# Designing a minibinder for an RNA polymerase sigma-70 region 4 domain-containing protein

The target is an RNA polymerase sigma-70 region 4 domain-containing protein from Hydrogenothermaceae.

Target sequence: MKIAQQIKQKAEEEIKNIVIELYKEGKTQRAISEEVGISVKKVRKILKEAGLSKNAPSEKQVDYLMGLITKFYEVNDISMLKSKLFSLSDKQIKGMFLTLKTYKQIKPSLHYYEKLLNIKLKEDKDGKEKDY

Starting minibinder sequence: QPFDFEGFEYPDLSDSEKREVKKQAEEALDKVEEVEDDPELLDKVIEELYKKNPMLRAYVFYYVFHPQ

Backbone model:
């Protein structure tokens, strides 16, 4: 690796370390963005990669999960379900992506989400799932 | 097969097996995060992960949702 590239890599690592330190001091992501001179998006990415920021799920992610959930579960209170999804950790949201996208073959494992989200798996007329 | 997370489903996992479960679940979560804004790519990535490890669902449930 050439010297110029080593200096650039070191500077990027130092910026990341400074962002992390400012966050641990209790500064907001917006304040860190202004102090360091990088976008709030970059600050959020650095903190997320370091495991320090619990990212709330985006509206797009929640809407996507709502689509998956309502295909397989009876949902009596859409507003309450949406609120519960926004309260989940990033790890839980991604875990739901991984498990709901493949549920077609393993129906019983989905009963866990009934308790977590206060919903109930749809009953089919002949024991078949709606989504083939 | 219902999952029982009160310890019964996993009483026989060795420490090395638990570390492998965590490793594969973390790797899967990381790959999902890389593509989470693209539904078509997300579907493809998840399908490939399950081809590699058909038991990934159980690993994710254990790692992500297992109460301590």

All structures and binding changes here are computed predictions, not laboratory measurements.

## Candidate 1

Problem: What does L29I+E33L+D43N do to the starting design's binding?

Solution: It greatly weakens predicted binding, and no reliable complex emerges. Binder L29 lies against target K91, K94 and L98, while binder E33 and D43 form salt bridges with target K48 and K101, respectively. Removing both charges may be costly, but no mutation is tested alone. The starting design remains the current lead.

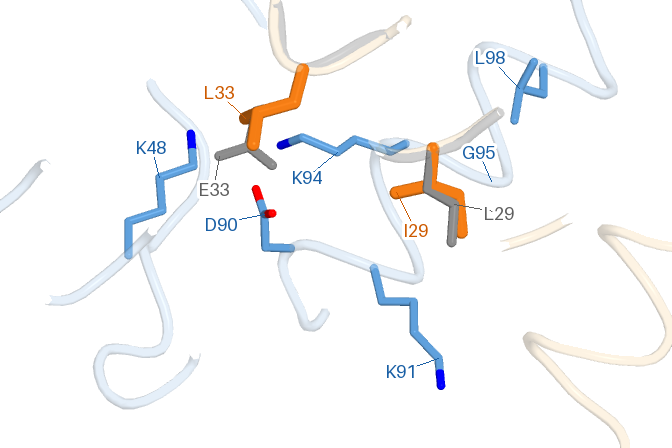
E33L and L29I on the earlier pose near target K48, K94 and L98, with old side chains gray, new ones orange and target residues blue. These views use one predicted model apiece and draw its polar contacts as dashes; a bond that most other predictions lack is treated as absent in the text.

## Candidate 2

Problem: If I introduce L29F+E36A+Y50L, does binding go down?

Solution: No, predicted binding goes up. In helix 1, the larger F29 keeps leucine's contacts and adds target G95, where the absence of a side chain may leave room for a ring. In the following loop, A36 gives up a salt bridge to target K94 and a hydrogen bond to Q61, but escapes a like charge, target D90. Binder E33 now pairs with that lysine. In helix 2, L50 trades tyrosine's hydrogen bond to the target L98 backbone for contact with K101. All three mutations carry forward, sharing the credit.

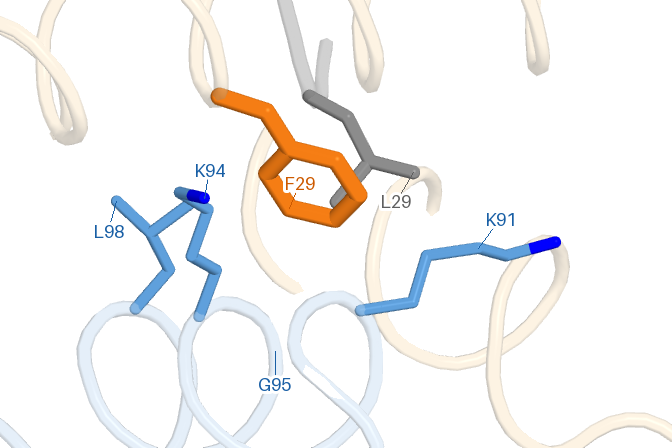
L29F beside target K91, K94, G95 and L98.

## Candidate 3

Problem: What would you predict for target engagement with F5Y+E47M+L50R?

Solution: Probably weaker engagement. Binder loop residue F5 rests on target I106 and P108, whereas tyrosine only grazes P108. M47 and R50 both loosen their hold on target K101, and arginine's positive charge plausibly suits that lysine poorly. The current lead stays.

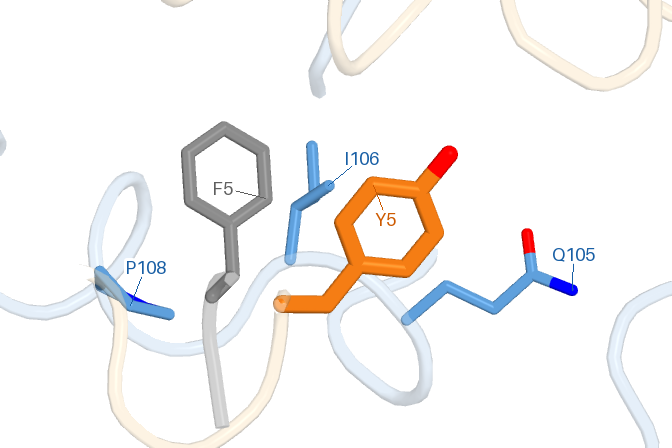
F5Y near target Q105, I106 and P108.

## Candidate 4

Problem: How does L56P alter the interaction between binder and target?

Solution: The predicted interaction is sharply diminished, with no dependable docking. Binder L56 only brushes target L98, so lost contact explains little. Proline lacks a backbone amide hydrogen and may distort helix 3. The mutation is dropped.

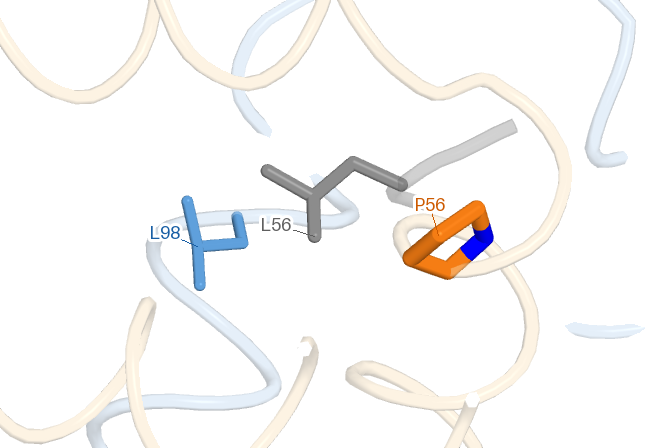
L56P on the earlier pose near target L98.

## Candidate 5

Problem: How would you rate E33Q+L42A+L56A for binding?

Solution: Very harmful, by prediction; the complex becomes uncertain. Glutamine cannot keep binder E33's salt bridges to target R44 and K94. Alanine removes most of the binder L42 side chain, which sits against target Y64 and F97, and trimming L56 could loosen the binder's core. Any of these might be responsible, and none is kept.

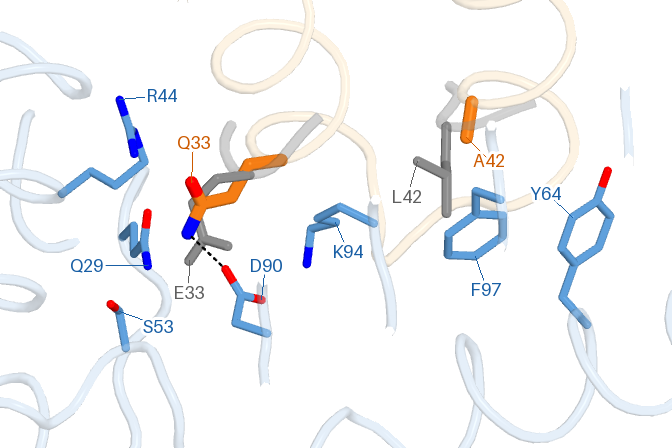
E33Q and L42A near target R44, Y64, K94 and F97.

## Candidate 6

Problem: How should P2N+F29L+E47D rank against the current lead?

Solution: About level in predicted binding. Binder position 2 has no lasting target contact either way. L29 retains only target K94, while D47 gains a salt bridge to target K101. The changes may offset each other, or the ring at 29 may be dispensable. The current lead stays.

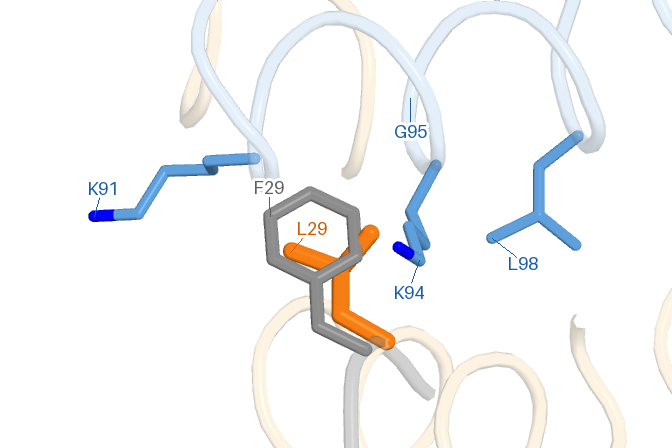
F29L beside target K91, K94, G95 and L98.

## Candidate 7

Problem: What does E47D+V64Q+F65L do to binding?

Solution: Nothing notable; predicted binding holds steady. D47 again pairs with target K101. In helix 3, Q64 exchanges contact with target K91 and Q92 for G95 and a hydrogen bond to Y113. L65 keeps only target Y112 from phenylalanine's broad patch. New backbone hydrogen bonds to target K91 may help compensate. Nothing carries forward.

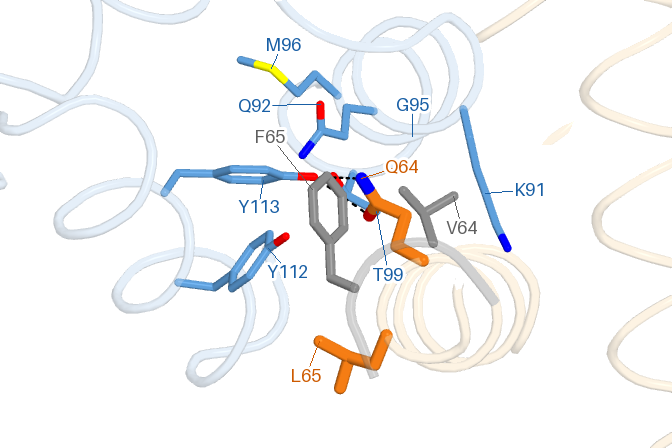
V64Q and F65L near target Q92, G95, Y112 and Y113.

## Candidate 8

Problem: If I introduce D30P, does binding go down?

Solution: Yes, predicted binding drops steeply, leaving no convincing complex. Binder D30 hardly reaches target R44, but it sits within helix 1. Proline probably disrupts the helix that presents binder F29 and E33. D30 stays.

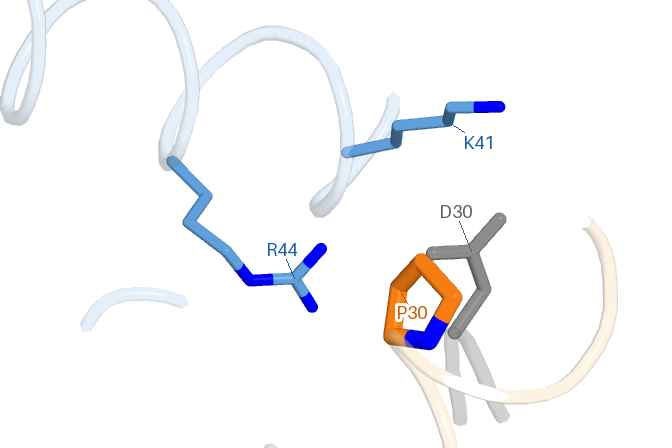
D30P on the earlier pose near target K41 and R44.

## Candidate 9

Problem: What would you predict for engagement with E33Y+P39Q+L56V?

Solution: Probably far weaker engagement, with no trustworthy pose. Tyrosine removes the negative charge facing target R44 and K94. Binder P39 and L56 have only marginal contacts, so their replacements may act through the fold; valine, for instance, favors helices less than leucine. The set is dropped.

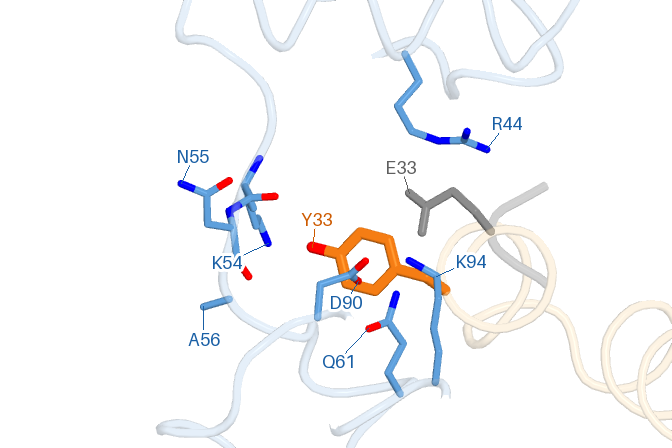
E33Y on the earlier pose near target R44, D90 and K94.

## Candidate 10

Problem: How does E47D alone alter the interaction?

Solution: It leaves the predicted interaction essentially unaltered. The shorter acid forms a salt bridge with target K101, but binder L50 loses contact with that lysine, and binder F65 with target M96. A new salt bridge need not bring a net gain. E47 stays.

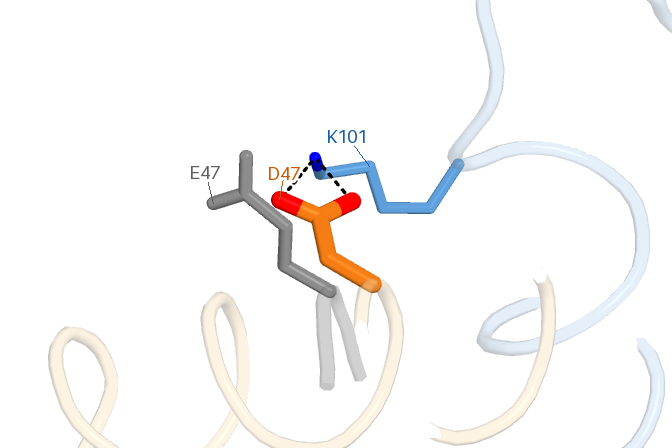
E47D beside target K101.

## Candidate 11

Problem: How would you rate D37E+L42M+L50V?

Solution: Most likely very harmful to binding, and no reliable arrangement is predicted. Binder loop residue D37 hydrogen-bonds to target S58 and Q61, a geometry that longer glutamate may miss. The other mutations reshape the helix 2 surface facing target Y64, F97 and K101. The causes cannot be separated, and the current lead stays.

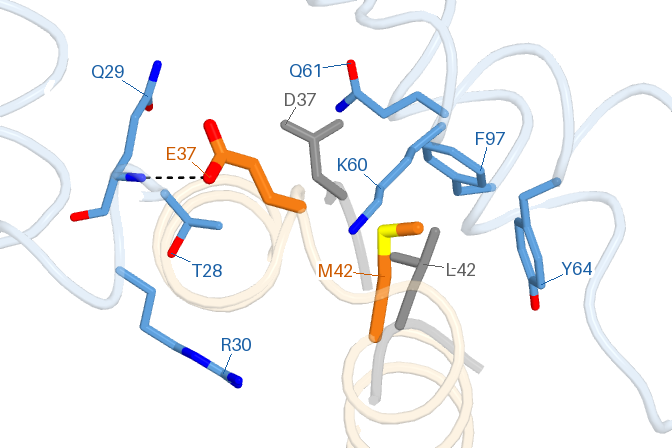
D37E and L42M near target Q61, Y64 and F97.

## Candidate 12

Problem: How should I46L rank against the current lead?

Solution: Above it in predicted binding. In helix 2, leucine touches the same target residues as isoleucine: Y64, F97, L98 and K101. Binder L50 also gains contact with target L98. Moving the side chain's branch outward may improve the fit in this largely hydrophobic patch, and leucine suits helices better. I46L carries forward.

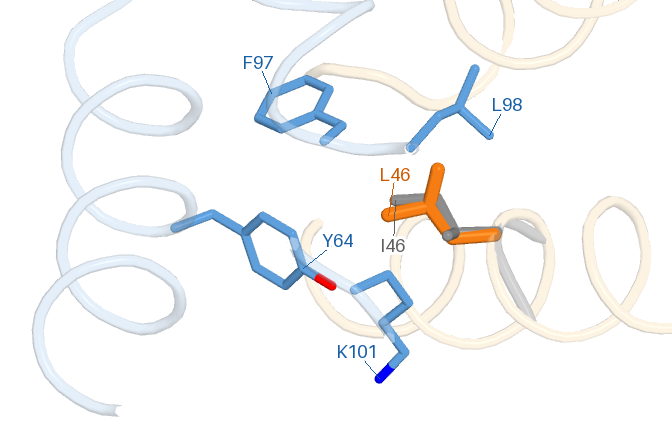
I46L among target Y64, F97, L98 and K101.

## Candidate 13

Problem: What does E9N+E34R+H66L do to binding?

Solution: It strengthens predicted binding. Binder positions 9 and 66 lie in loops without stable target contacts, before or after, and R34 loses glutamate's faint touch on target K41. The contacts do not explain the gain. All three mutations join the current lead.

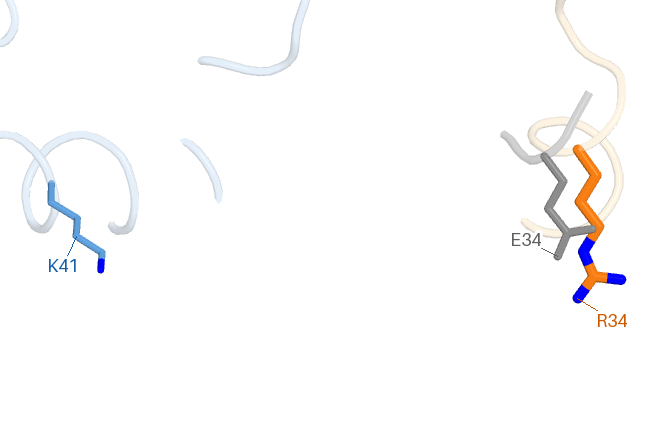
E34R near target K41.

## Candidate 14

Problem: If I introduce E6H, does binding go down?

Solution: No, predicted binding holds steady. Neither side chain at this binder loop position contacts the target consistently, which probably explains why removing the acid matters little. E6 stays.

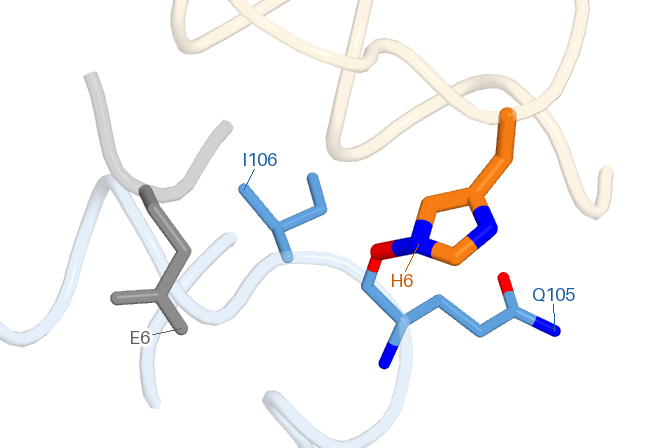
E6H near target Q105 and I106, with the old binder laid onto the new pose.

## Candidate 15

Problem: What would you predict for engagement with L42M+L46I+L50N?

Solution: Probably much weaker engagement. Binder M42 and I46 both lose target Y64, I46 also loses K101, and polar N50 only skims the surface. Binder D37's hydrogen bonds to target S58 and Q61 disappear too, suggesting that helix 2 and the preceding loop sit less snugly. The leucines stay.

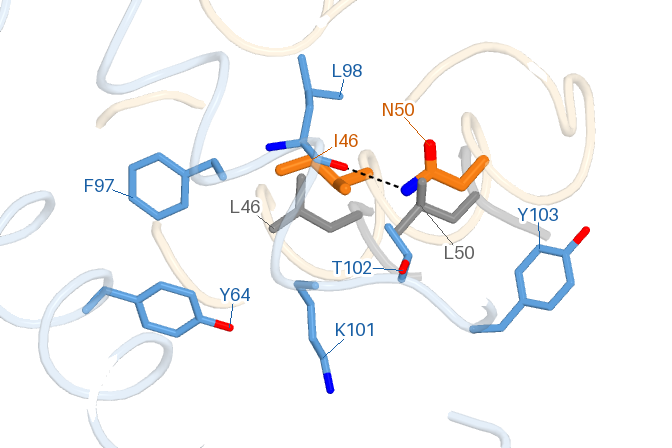
L46I and L50N near target Y64, F97, L98 and K101.

## Candidate 16

Problem: How does L42M alone alter the interaction?

Solution: The predicted interaction is greatly diminished. Methionine keeps target F97 but swaps Y64 for K94, and binder D37 loses its hydrogen bond to target Q61. Hydrophobicity alone seems insufficient: leucine's branched shape may fit these aromatic rings better. L42M could account for much of the loss in candidates 11 and 15. L42 stays.

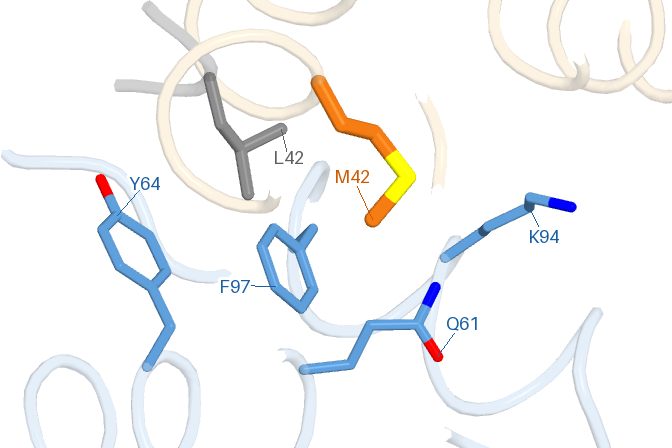
L42M near target Q61, Y64, K94 and F97.

## Candidate 17

Problem: How would you rate F3Y?

Solution: Neutral for predicted binding, most likely. Binder loop residue F3 has no persistent target contact, whereas Y3 settles against target P108, as does binder F5. These peripheral contacts apparently add little. The current lead stays.

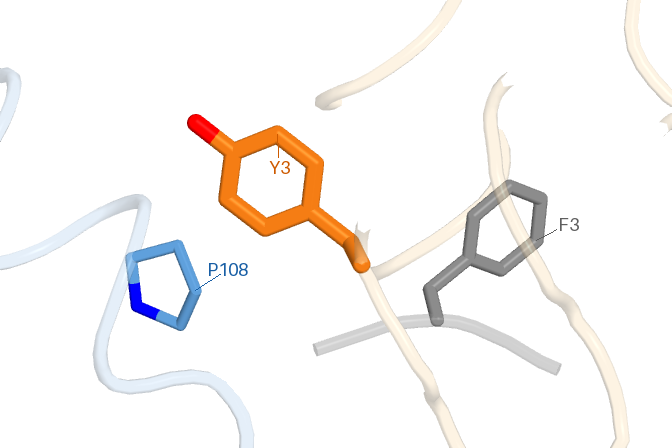
F3Y near target P108, with the old binder laid onto the new pose.

## Candidate 18

Problem: How should L46S+L50I+V64Q rank against the current lead?

Solution: Far below it in predicted binding, with no credible complex. Small, polar serine cannot cover target Y64, F97 and L98 as binder L46 does, making it the likeliest cause. V64Q is tolerated within candidate 7, while the effect of L50I beside target K101 is unresolved. None is kept.

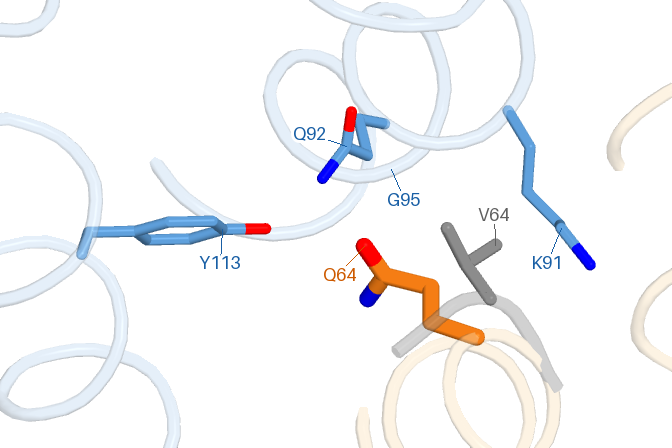
V64Q near target K91, Q92, G95 and Y113.

## Candidate 19

Problem: What does D37L+P39W+K51F do to binding?

Solution: It severely weakens predicted binding, and the pose becomes unreliable. Leucine cannot make binder D37's hydrogen bonds to target S58 and Q61. Tryptophan adds bulk where binder P39 only grazes target Y64, and binder K51 has no regular target contact to lose. The blame cannot be apportioned, and the current lead stays.

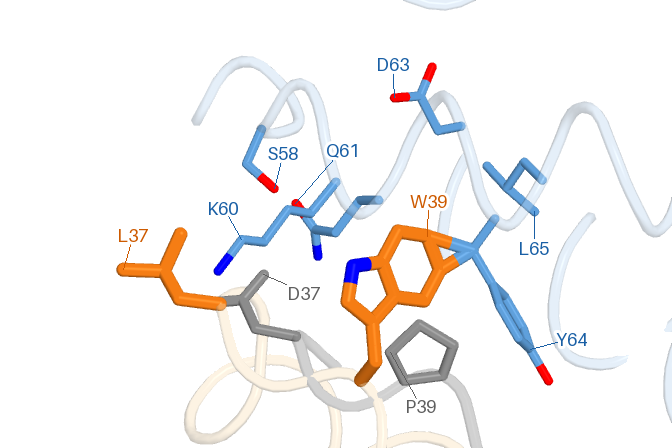
P39W and D37L near target S58, Q61 and Y64.

## What the target wants

The best design is candidate 13, carrying E9N+L29F+E34R+E36A+I46L+Y50L+H66L. Its modelled interface is confident, and its predicted binding is far better than the starting design's.

Final sequence: QPFDFEGFNYPDLSDSEKREVKKQAEEAFDKVERVADDPELLDKVLEELLKKNPMLRAYVFYYVFLPQ

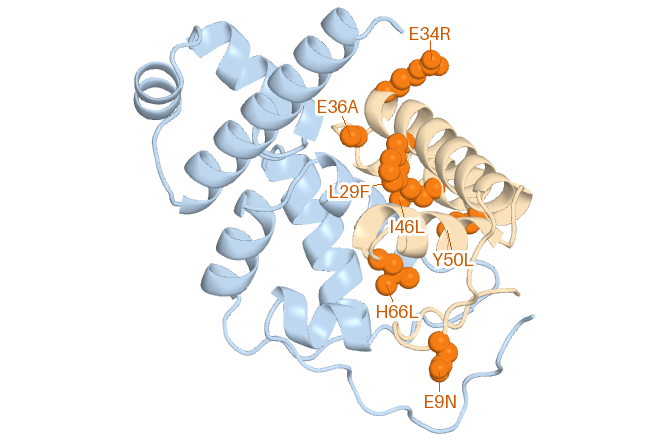
The final complex, with the target pale blue, the binder pale orange and side chains that differ from the start as orange spheres.

The predictions favor a closely fitted hydrophobic face on helix 2. Binder L42 and L46 meet target Y64 and F97, with L46 also reaching L98 and K101. Single mutations support leucine at both positions, over methionine at 42 and isoleucine at 46. Leucine also appears suitable at binder position 50, though it is never tested alone.

Binder F29 and V60 cover target G95 and L98, while binder F61, V64 and F65 extend the interface toward target Q92, Y112 and Y113. Positions 29, 64 and 65 tolerate some change in combination.

Around this center, the predictions favor keeping the binder's acids: E33 for target K94, D37 for target S58 and Q61, and D43 for target Y64 and K101. Every candidate replacing one fares far worse, although always alongside other mutations.

They argue against proline at helical positions 30 and 56, and probably against a small polar residue at 46. An extra salt bridge at 47 or a new loop contact at 3 brings no predicted gain.